User: My target is a TIGR04076 family protein from Clostridia, possibly just one domain of it, and my binder is an antibody Fv.

Target: MGRKVKLTITESNCRSGFHKKGDEFIIDEDKTICPPMCVELWHYAYPYVWALINGAESDSSTGIKTRSNAVICPDEGRVRLLIEVIDE

Starting design: VH: QVQLQESGPGLVKPSETLSLTCTVSGYSISKRDYLGWIRQPPGKGLEWIGSIINQRFTFYNPSLKTRVTISVDTSKNQFSLKLSSVTAADTAVYYCARERFFIHSELLLLYSDIGIWGQGTMVTVSS VL: QSALTQPPSASGSPGQSVTISCTGTSSDVGFLGPVSWYQQHPGKAPKLMIYEVSKRPSGVPDRFSGSKSGNTASLTVSGLQAEDEADYYCSSTAYPFIEVFGGGTKLTVL

Predicted complex (target, then binder):
Amino acid sequence: MGRKVKLTITESNCRSGFHKKGDEFIIDEDKTICPPMCVELWHYAYPYVWALINGAESDSSTGIKTRSNAVICPDEGRVRLLIEVIDE
Amino acid sequence: QVQLQESGPGLVKPSETLSLTCTVSGYSISKRDYLGWIRQPPGKGLEWIGSIINQRFTFYNPSLKTRVTISVDTSKNQFSLKLSSVTAADTAVYYCARERFFIHSELLLLYSDIGIWGQGTMVTVSS
Amino acid sequence: QSALTQPPSASGSPGQSVTISCTGTSSDVGFLGPVSWYQQHPGKAPKLMIYEVSKRPSGVPDRFSGSKSGNTASLTVSGLQAEDEADYYCSSTAYPFIEVFGGGTKLTVL
């Protein structure tokens, strides 16, 4: 079984109304399909999604390695996203 | 205890392909492992050759990119280096390595370090 | 030319502190990733001493420390001992994912 990561919208003041707080998306290593997300948010999220799926740990500014990473959208950070590895 | 051991011919003729194998023991290679090759010409510094993850995603030193192939054989718990069209400049000690890789939480930068090195094997390119 | 510049040599007497610098000099203008430091005794494989600028792997004595200011990283070896005599290499990652080593510094313990 391939690794999965979960993307959760943790905050949203999206101008387009596209994303809502609590929206979730699953990215599966064994699939090559983008989630139905804003292209700009996905562009900023994808490097973290790829790295975490392939075994990277996130370098936290607090010095703690994690299997998660927060990402903000480029539109003034109006949408916040949490990416988490979910192995099970 | 994880160990890496290089093997292959110690002498390679110019224009031929240098081929090395790294045998991993004490641990089974997985899709999440970041595996690499580094070399060191006699009396000189370290030069990264390339790395591979998930048996398919490769990153190569641009100066060597056209001549390098790295591959993984999980059934044998091994990974390999091929360097084509060698010259005397390719004479070096070759190390295989197990890397850890990380993503910087703020800078969109993938980076790595090398926690486990092989013993190293000398390869001489000579007529 | 290496994109990371180290002095070719450094020296100190037992008990002293020695600092080795590593400066990004590449025309490949990009961000210098977190710096790692490796120790290599003659005829041996390198050993990771410092990662992420200042962190030590398990088993590395706390007299080895790392820091970074601007585009220069530093390795400091305090309480210098004879066994610290070795070559030291810094490394970092350049965009998009190119591992780079410094040229190496030969540390001599007097």

How does this design sit on the target?

Expert: The structures and effects I describe are all computed rather than measured, with each effect resting on how a structure prediction model rates the interface. HC and LC mark the binder's heavy and light chains, each numbered sequentially.

CDR-H3 runs alongside a target strand, with HC F101, I103 and S105 making backbone hydrogen bonds to target E57 and D59. HC F101 and I103 also rest against a target helix, whose W50 meets HC I53, F57 and F59 of CDR-H2. Salt bridges join HC R32 to target E29 and LC E52 to target K65.

User: I'm tempted to drop the candidate with HC F to G at position 57 and S to P at position 105. Would I miss a better binder?

Expert: No, drop it; predicted binding declines sharply. HC F57 lies against target W50, and HC S105 hydrogen-bonds to target D59 and N69. The candidate cannot be placed reliably. Glycine removes the ring and proline removes a backbone hydrogen-bond donor, so either could be responsible.

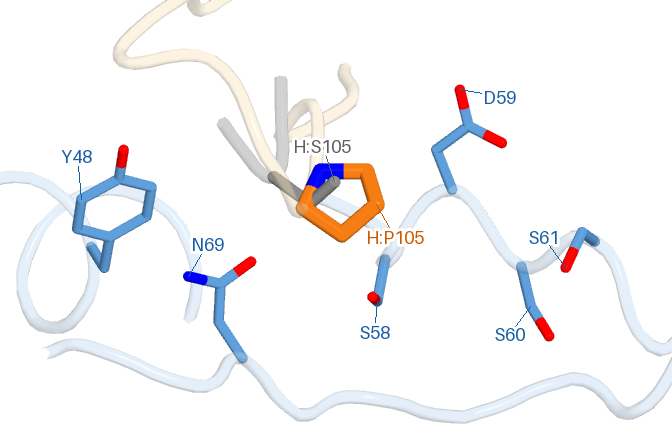
HC S to P at position 105 is shown near target D59 and N69, with the old side chain gray, the new one orange and target residues blue. In every panel, a dashed line is a polar contact in that particular model; only those that persist from model to model count as bonds in the text.

User: With HC S to Y at position 105 alone, would you call the result stronger or weaker?

Expert: Weaker, by prediction. Serine sits in CDR-H3 beside target D59 and N69, and with tyrosine the binding arrangement becomes uncertain. The larger ring may be hard to accommodate in this particular design.

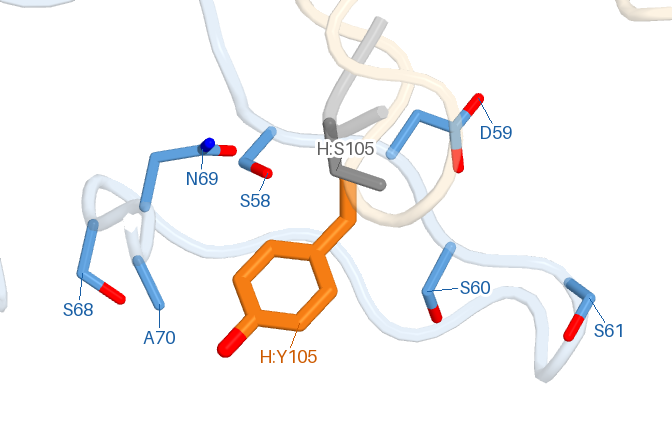
HC S to Y at position 105 is shown near target D59, S60 and N69.

User: Say what HC I to Y at position 53 does to the interaction.

Expert: It greatly loosens the modelled interaction. This CDR-H2 isoleucine nestles against target W50 and N54, whereas tyrosine yields no dependable placement. I infer that a long, rigid ring fits poorly against this part of the helix.

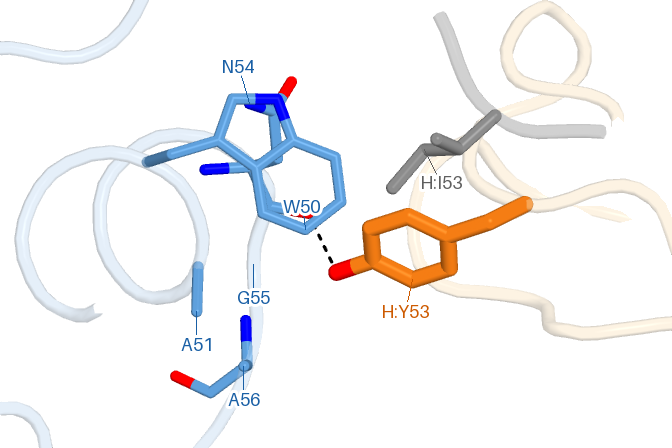
HC I to Y at position 53 is shown near target W50 and N54.

User: Suppose I introduce HC F to Y at position 57, HC F to M at position 102 and LC Y to W at position 51. What happens to binding?

Expert: It is predicted to improve, and this candidate becomes the incumbent, the design that further mutations build on. HC Y57 keeps target W50 and also reaches N54. HC F102 lies against target E57 and K65, while the flexible methionine lies against E57 and D59. In the framework, LC W51 meets target D59, where tyrosine has no consistent contact. HC I103 also gains target A56. Broader packing plausibly helps, but no single mutation can take the credit.

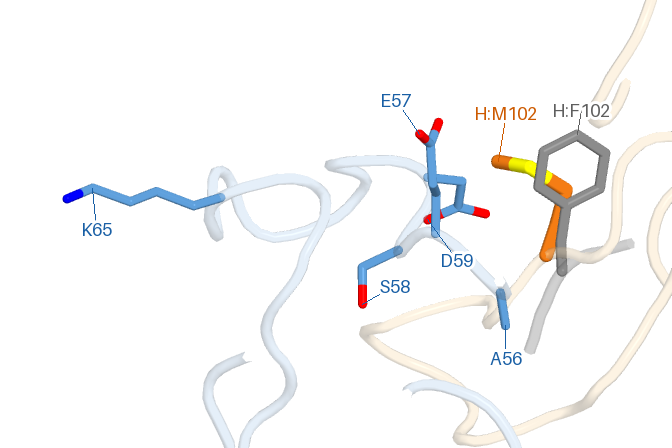
HC F to M at position 102 is shown near target E57, D59 and K65.

User: I'm planning HC I to R at position 103. What happens to binding?

Expert: Predicted binding decreases steeply. The isoleucine tucks among target Y48, A51, L52, A56, S58 and N69, while its backbone pairs with the strand. With arginine, the model finds no convincing fit, probably because this largely nonpolar pocket suits a long, charged side chain badly.

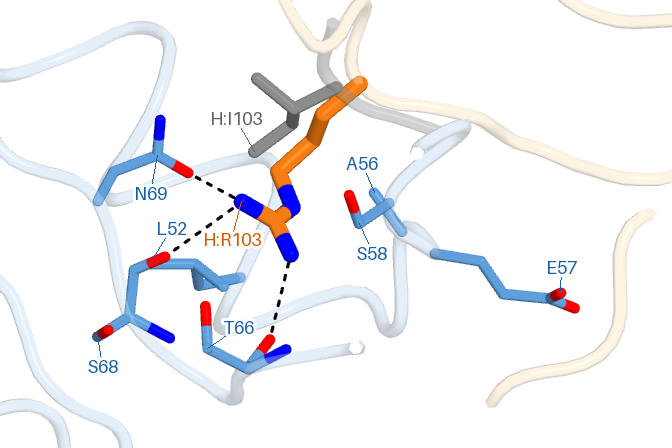
HC I to R at position 103 is shown near target L52, A56 and S58.

User: Claim: a candidate with HC R to Y at position 32, F to Y at position 101 and S to D at position 105 binds about as well as the incumbent. True or false?

Expert: False; it is predicted to bind far worse. In the incumbent, HC R32 of CDR-H1 pairs with target E29, HC F101 contacts target W50, A51, N54 and A56, and HC S105 hydrogen-bonds to target D59, S61 and T62. The new contacts are too uncertain to read. Losing the salt bridge, burying a hydroxyl or putting an acid near target D59 could each hurt.

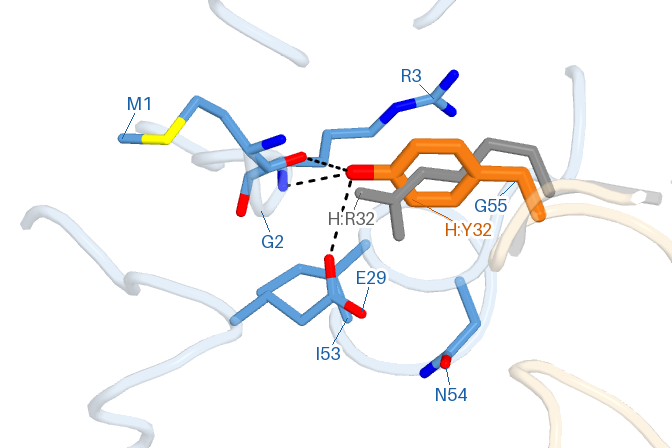
HC R to Y at position 32 is shown near target R3, E29 and G55.

User: Would I miss a better binder by dropping HC Y to L at position 57 from the panel?

Expert: No, drop it; computed binding declines. Tyrosine rests on target W50 and N54, which leucine only grazes. HC L110 picks up target W50, apparently without making up the difference. A broad aromatic face seems to cover this spot better.

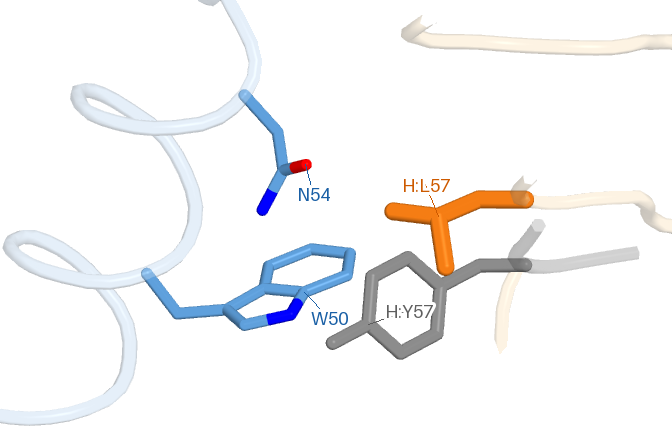
HC Y to L at position 57 is shown near target W50 and N54.

User: Would HC I to G at position 103 make a stronger or weaker binder?

Expert: Much weaker, in the prediction. Glycine has no side chain to fill the space isoleucine occupies among target Y48, A51, L52 and A56, and no trustworthy arrangement emerges. Taken with the arginine result, this suggests the pocket needs nonpolar bulk of suitable size.

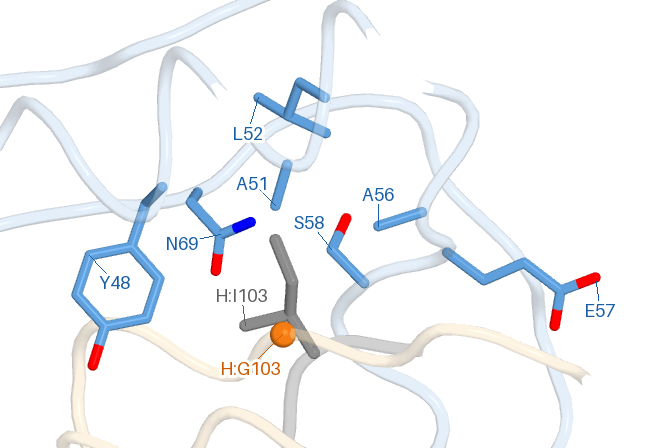
HC I to G at position 103 is shown near target Y48, A51 and L52.

User: Say what HC S to G at position 105 with L to T at position 110 does to the interaction.

Expert: The pair loosens the predicted interaction. HC G105 makes backbone hydrogen bonds to target D59 and N69 but lacks serine's bonds to target S61 and T62. Further along CDR-H3, HC L110 leans on target Y48 and A51, while threonine merely brushes A51. HC I103 also loses target A56, and HC L108 loses its hydrogen bond to target Y48. Either smaller side chain might leave the loop less well seated.

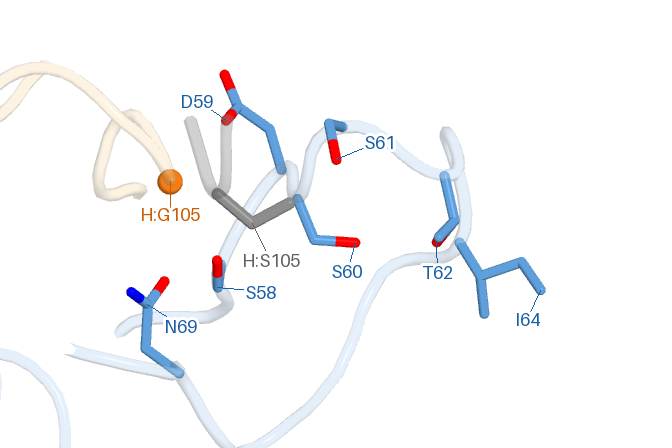
HC S to G at position 105 is shown near target D59, S61, T62 and N69.

User: Suppose HC D to Y at position 113 goes in. What happens to binding?

Expert: It is expected to improve, making this the new incumbent. Neither residue holds a steady contact with the target here, so direct contacts don't explain the gain. Elsewhere, HC R100 forms a salt bridge with target E57, and HC F101 reaches target G55. Removing a negative charge from CDR-H3 may free that arginine to face the target.

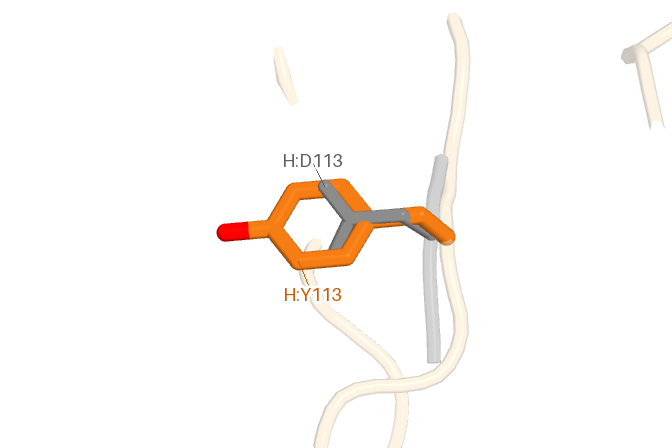
HC D to Y at position 113 is shown, with no target residue close enough to draw.

User: I'm planning HC R to L at position 32, S to I at position 105 and L to D at position 110. How does binding respond?

Expert: Modelled binding falls a long way. In the incumbent, HC R32 bridges to target E29, HC S105 meets target D59 and S60, and HC L110 covers target Y48 and A51. How the candidate docks is unresolved. Leucine cannot keep the salt bridge and aspartate is a poor match for a nonpolar patch, though the three effects cannot be separated.

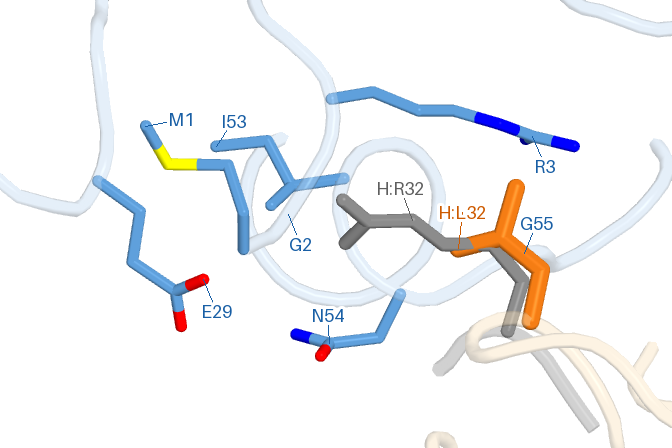
HC R to L at position 32 is shown near target R3, E29 and I53.

User: Claim: HC S to Y at position 105 with LC Y to E at position 95 leaves binding about equal to the incumbent's. True or false?

Expert: False; predicted binding is better, and both mutations join the incumbent. Like serine, HC Y105 touches target S60 and bonds through its backbone to D59, but it adds packing and a hydrogen bond with target N69. LC position 95, in CDR-L3, has no stable target contact before or after. Contacts shift nearby: LC W51 gains target K65 and LC K55 bonds to target S60, while HC I103 loses target N69 and HC F101 loses target G55.

The same tyrosine alone weakens predicted binding in the starting design, so its effect may depend on the intervening mutations, or LC E95 may supply the benefit.

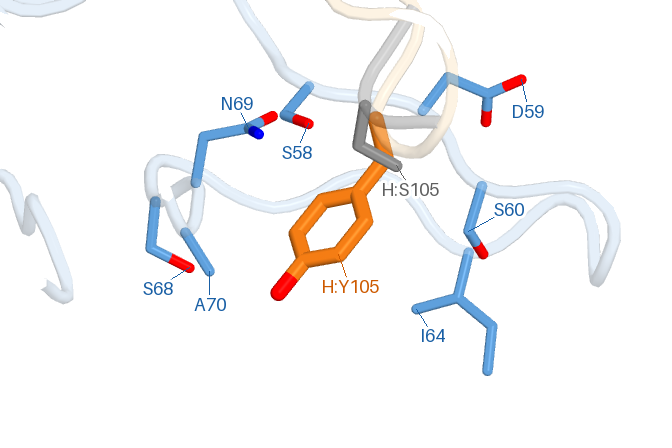
HC S to Y at position 105 is shown near target D59, S60, I64 and N69.

User: I'm tempted to drop HC L to W at position 110 with LC W to P at position 51. Would that cost me a better binder?

Expert: No, leave it out; predicted binding declines heavily. HC L110 rests on target Y48, whereas tryptophan shifts to target P47, W50 and A51. LC P51 gives up the contacts with target D59 and K65, and LC K55 loses its bond to target S60, although LC E52 gains a salt bridge to target K65. Proline may disturb the light chain's support of the strand, but the bulkier HC residue could also contribute.

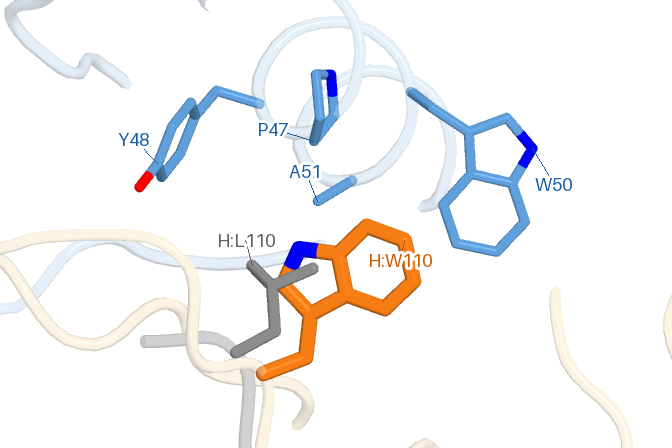
HC L to W at position 110 is shown near target P47, Y48, W50 and A51.

User: With HC R to Y at position 100, L to Q at position 108 and Y to R at position 111, is the binder stronger or weaker?

Expert: Weaker, as modelled. HC Y100 loses arginine's salt bridge to target E57, and HC R111 loses tyrosine's faint touch on target D59. HC Q108 keeps leucine's contacts with target Y48 and adds a hydrogen bond to N69, but HC Y105 lets go of that same residue. The new bond seems not to repay these losses.

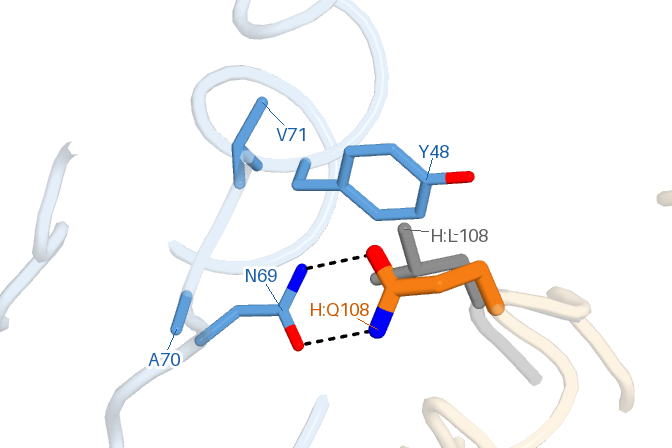
HC L to Q at position 108 is shown near target Y48 and N69.

User: Say what HC R to T at position 100 with I to E at position 103 does to the interaction.

Expert: It loosens the computed interaction. HC T100 trades the salt bridge with target E57 for a glancing contact with K65. HC E103 preserves the strand pairing and hydrogen-bonds to target N69, but loses isoleucine's contacts with target A51 and A56. The missing bridge and a charge in the pocket are both plausible causes.

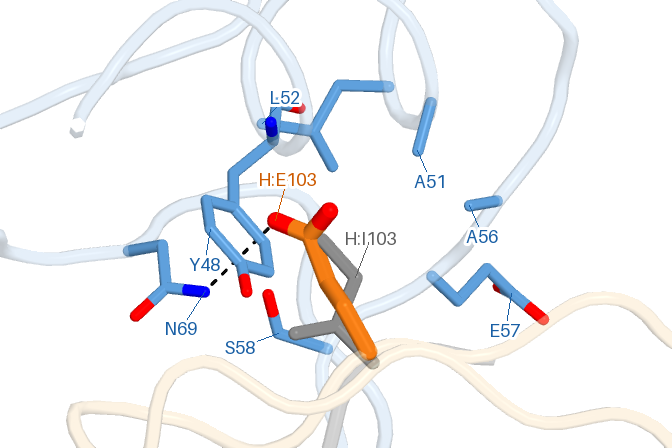
HC I to E at position 103 is shown near target Y48, L52, S58 and N69.

User: Which design comes out best overall, and what does this target want from a binder?

Expert: The best is the incumbent carrying HC Y57, M102, Y105 and Y113 with LC W51 and E95. It is predicted to bind far better than the start, with moderate confidence in its interface.

Final design: VH: QVQLQESGPGLVKPSETLSLTCTVSGYSISKRDYLGWIRQPPGKGLEWIGSIINQRYTFYNPSLKTRVTISVDTSKNQFSLKLSSVTAADTAVYYCARERFMIHYELLLLYSYIGIWGQGTMVTVSS VL: QSALTQPPSASGSPGQSVTISCTGTSSDVGFLGPVSWYQQHPGKAPKLMIWEVSKRPSGVPDRFSGSKSGNTASLTVSGLQAEDEADYYCSSTAEPFIEVFGGGTKLTVL

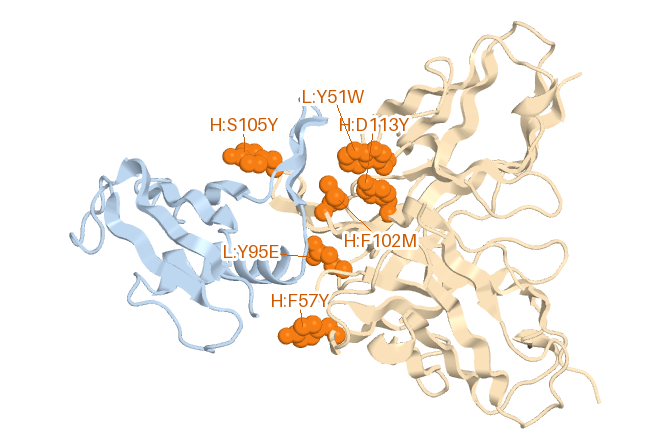
The whole final complex is shown with the target pale blue, the binder pale orange and side chains that differ from the start as orange spheres.

The predictions favor a CDR-H3 whose backbone pairs with target E57 and D59 through HC positions 101, 103 and 105, with nonpolar isoleucine at 103 filling the adjacent pocket. Against target W50 and N54, they prefer an aromatic ring at HC 57 and the more compact isoleucine over tyrosine at HC 53.

Less firmly, since the evidence comes from combined mutations, they favor arginines at HC 32 and 100 facing target E29 and E57, leucine at HC 110 on target Y48, and HC M102 and LC W51 along the strand. Tyrosine is preferred to aspartate at HC 113, and in the final design it hydrogen-bonds to target K65. Tyrosine at HC 105 is supported only alongside other mutations.

They argue against emptying or charging the pocket around HC 103, and for caution with combinations that remove those arginines or put proline at HC 105 or LC 51.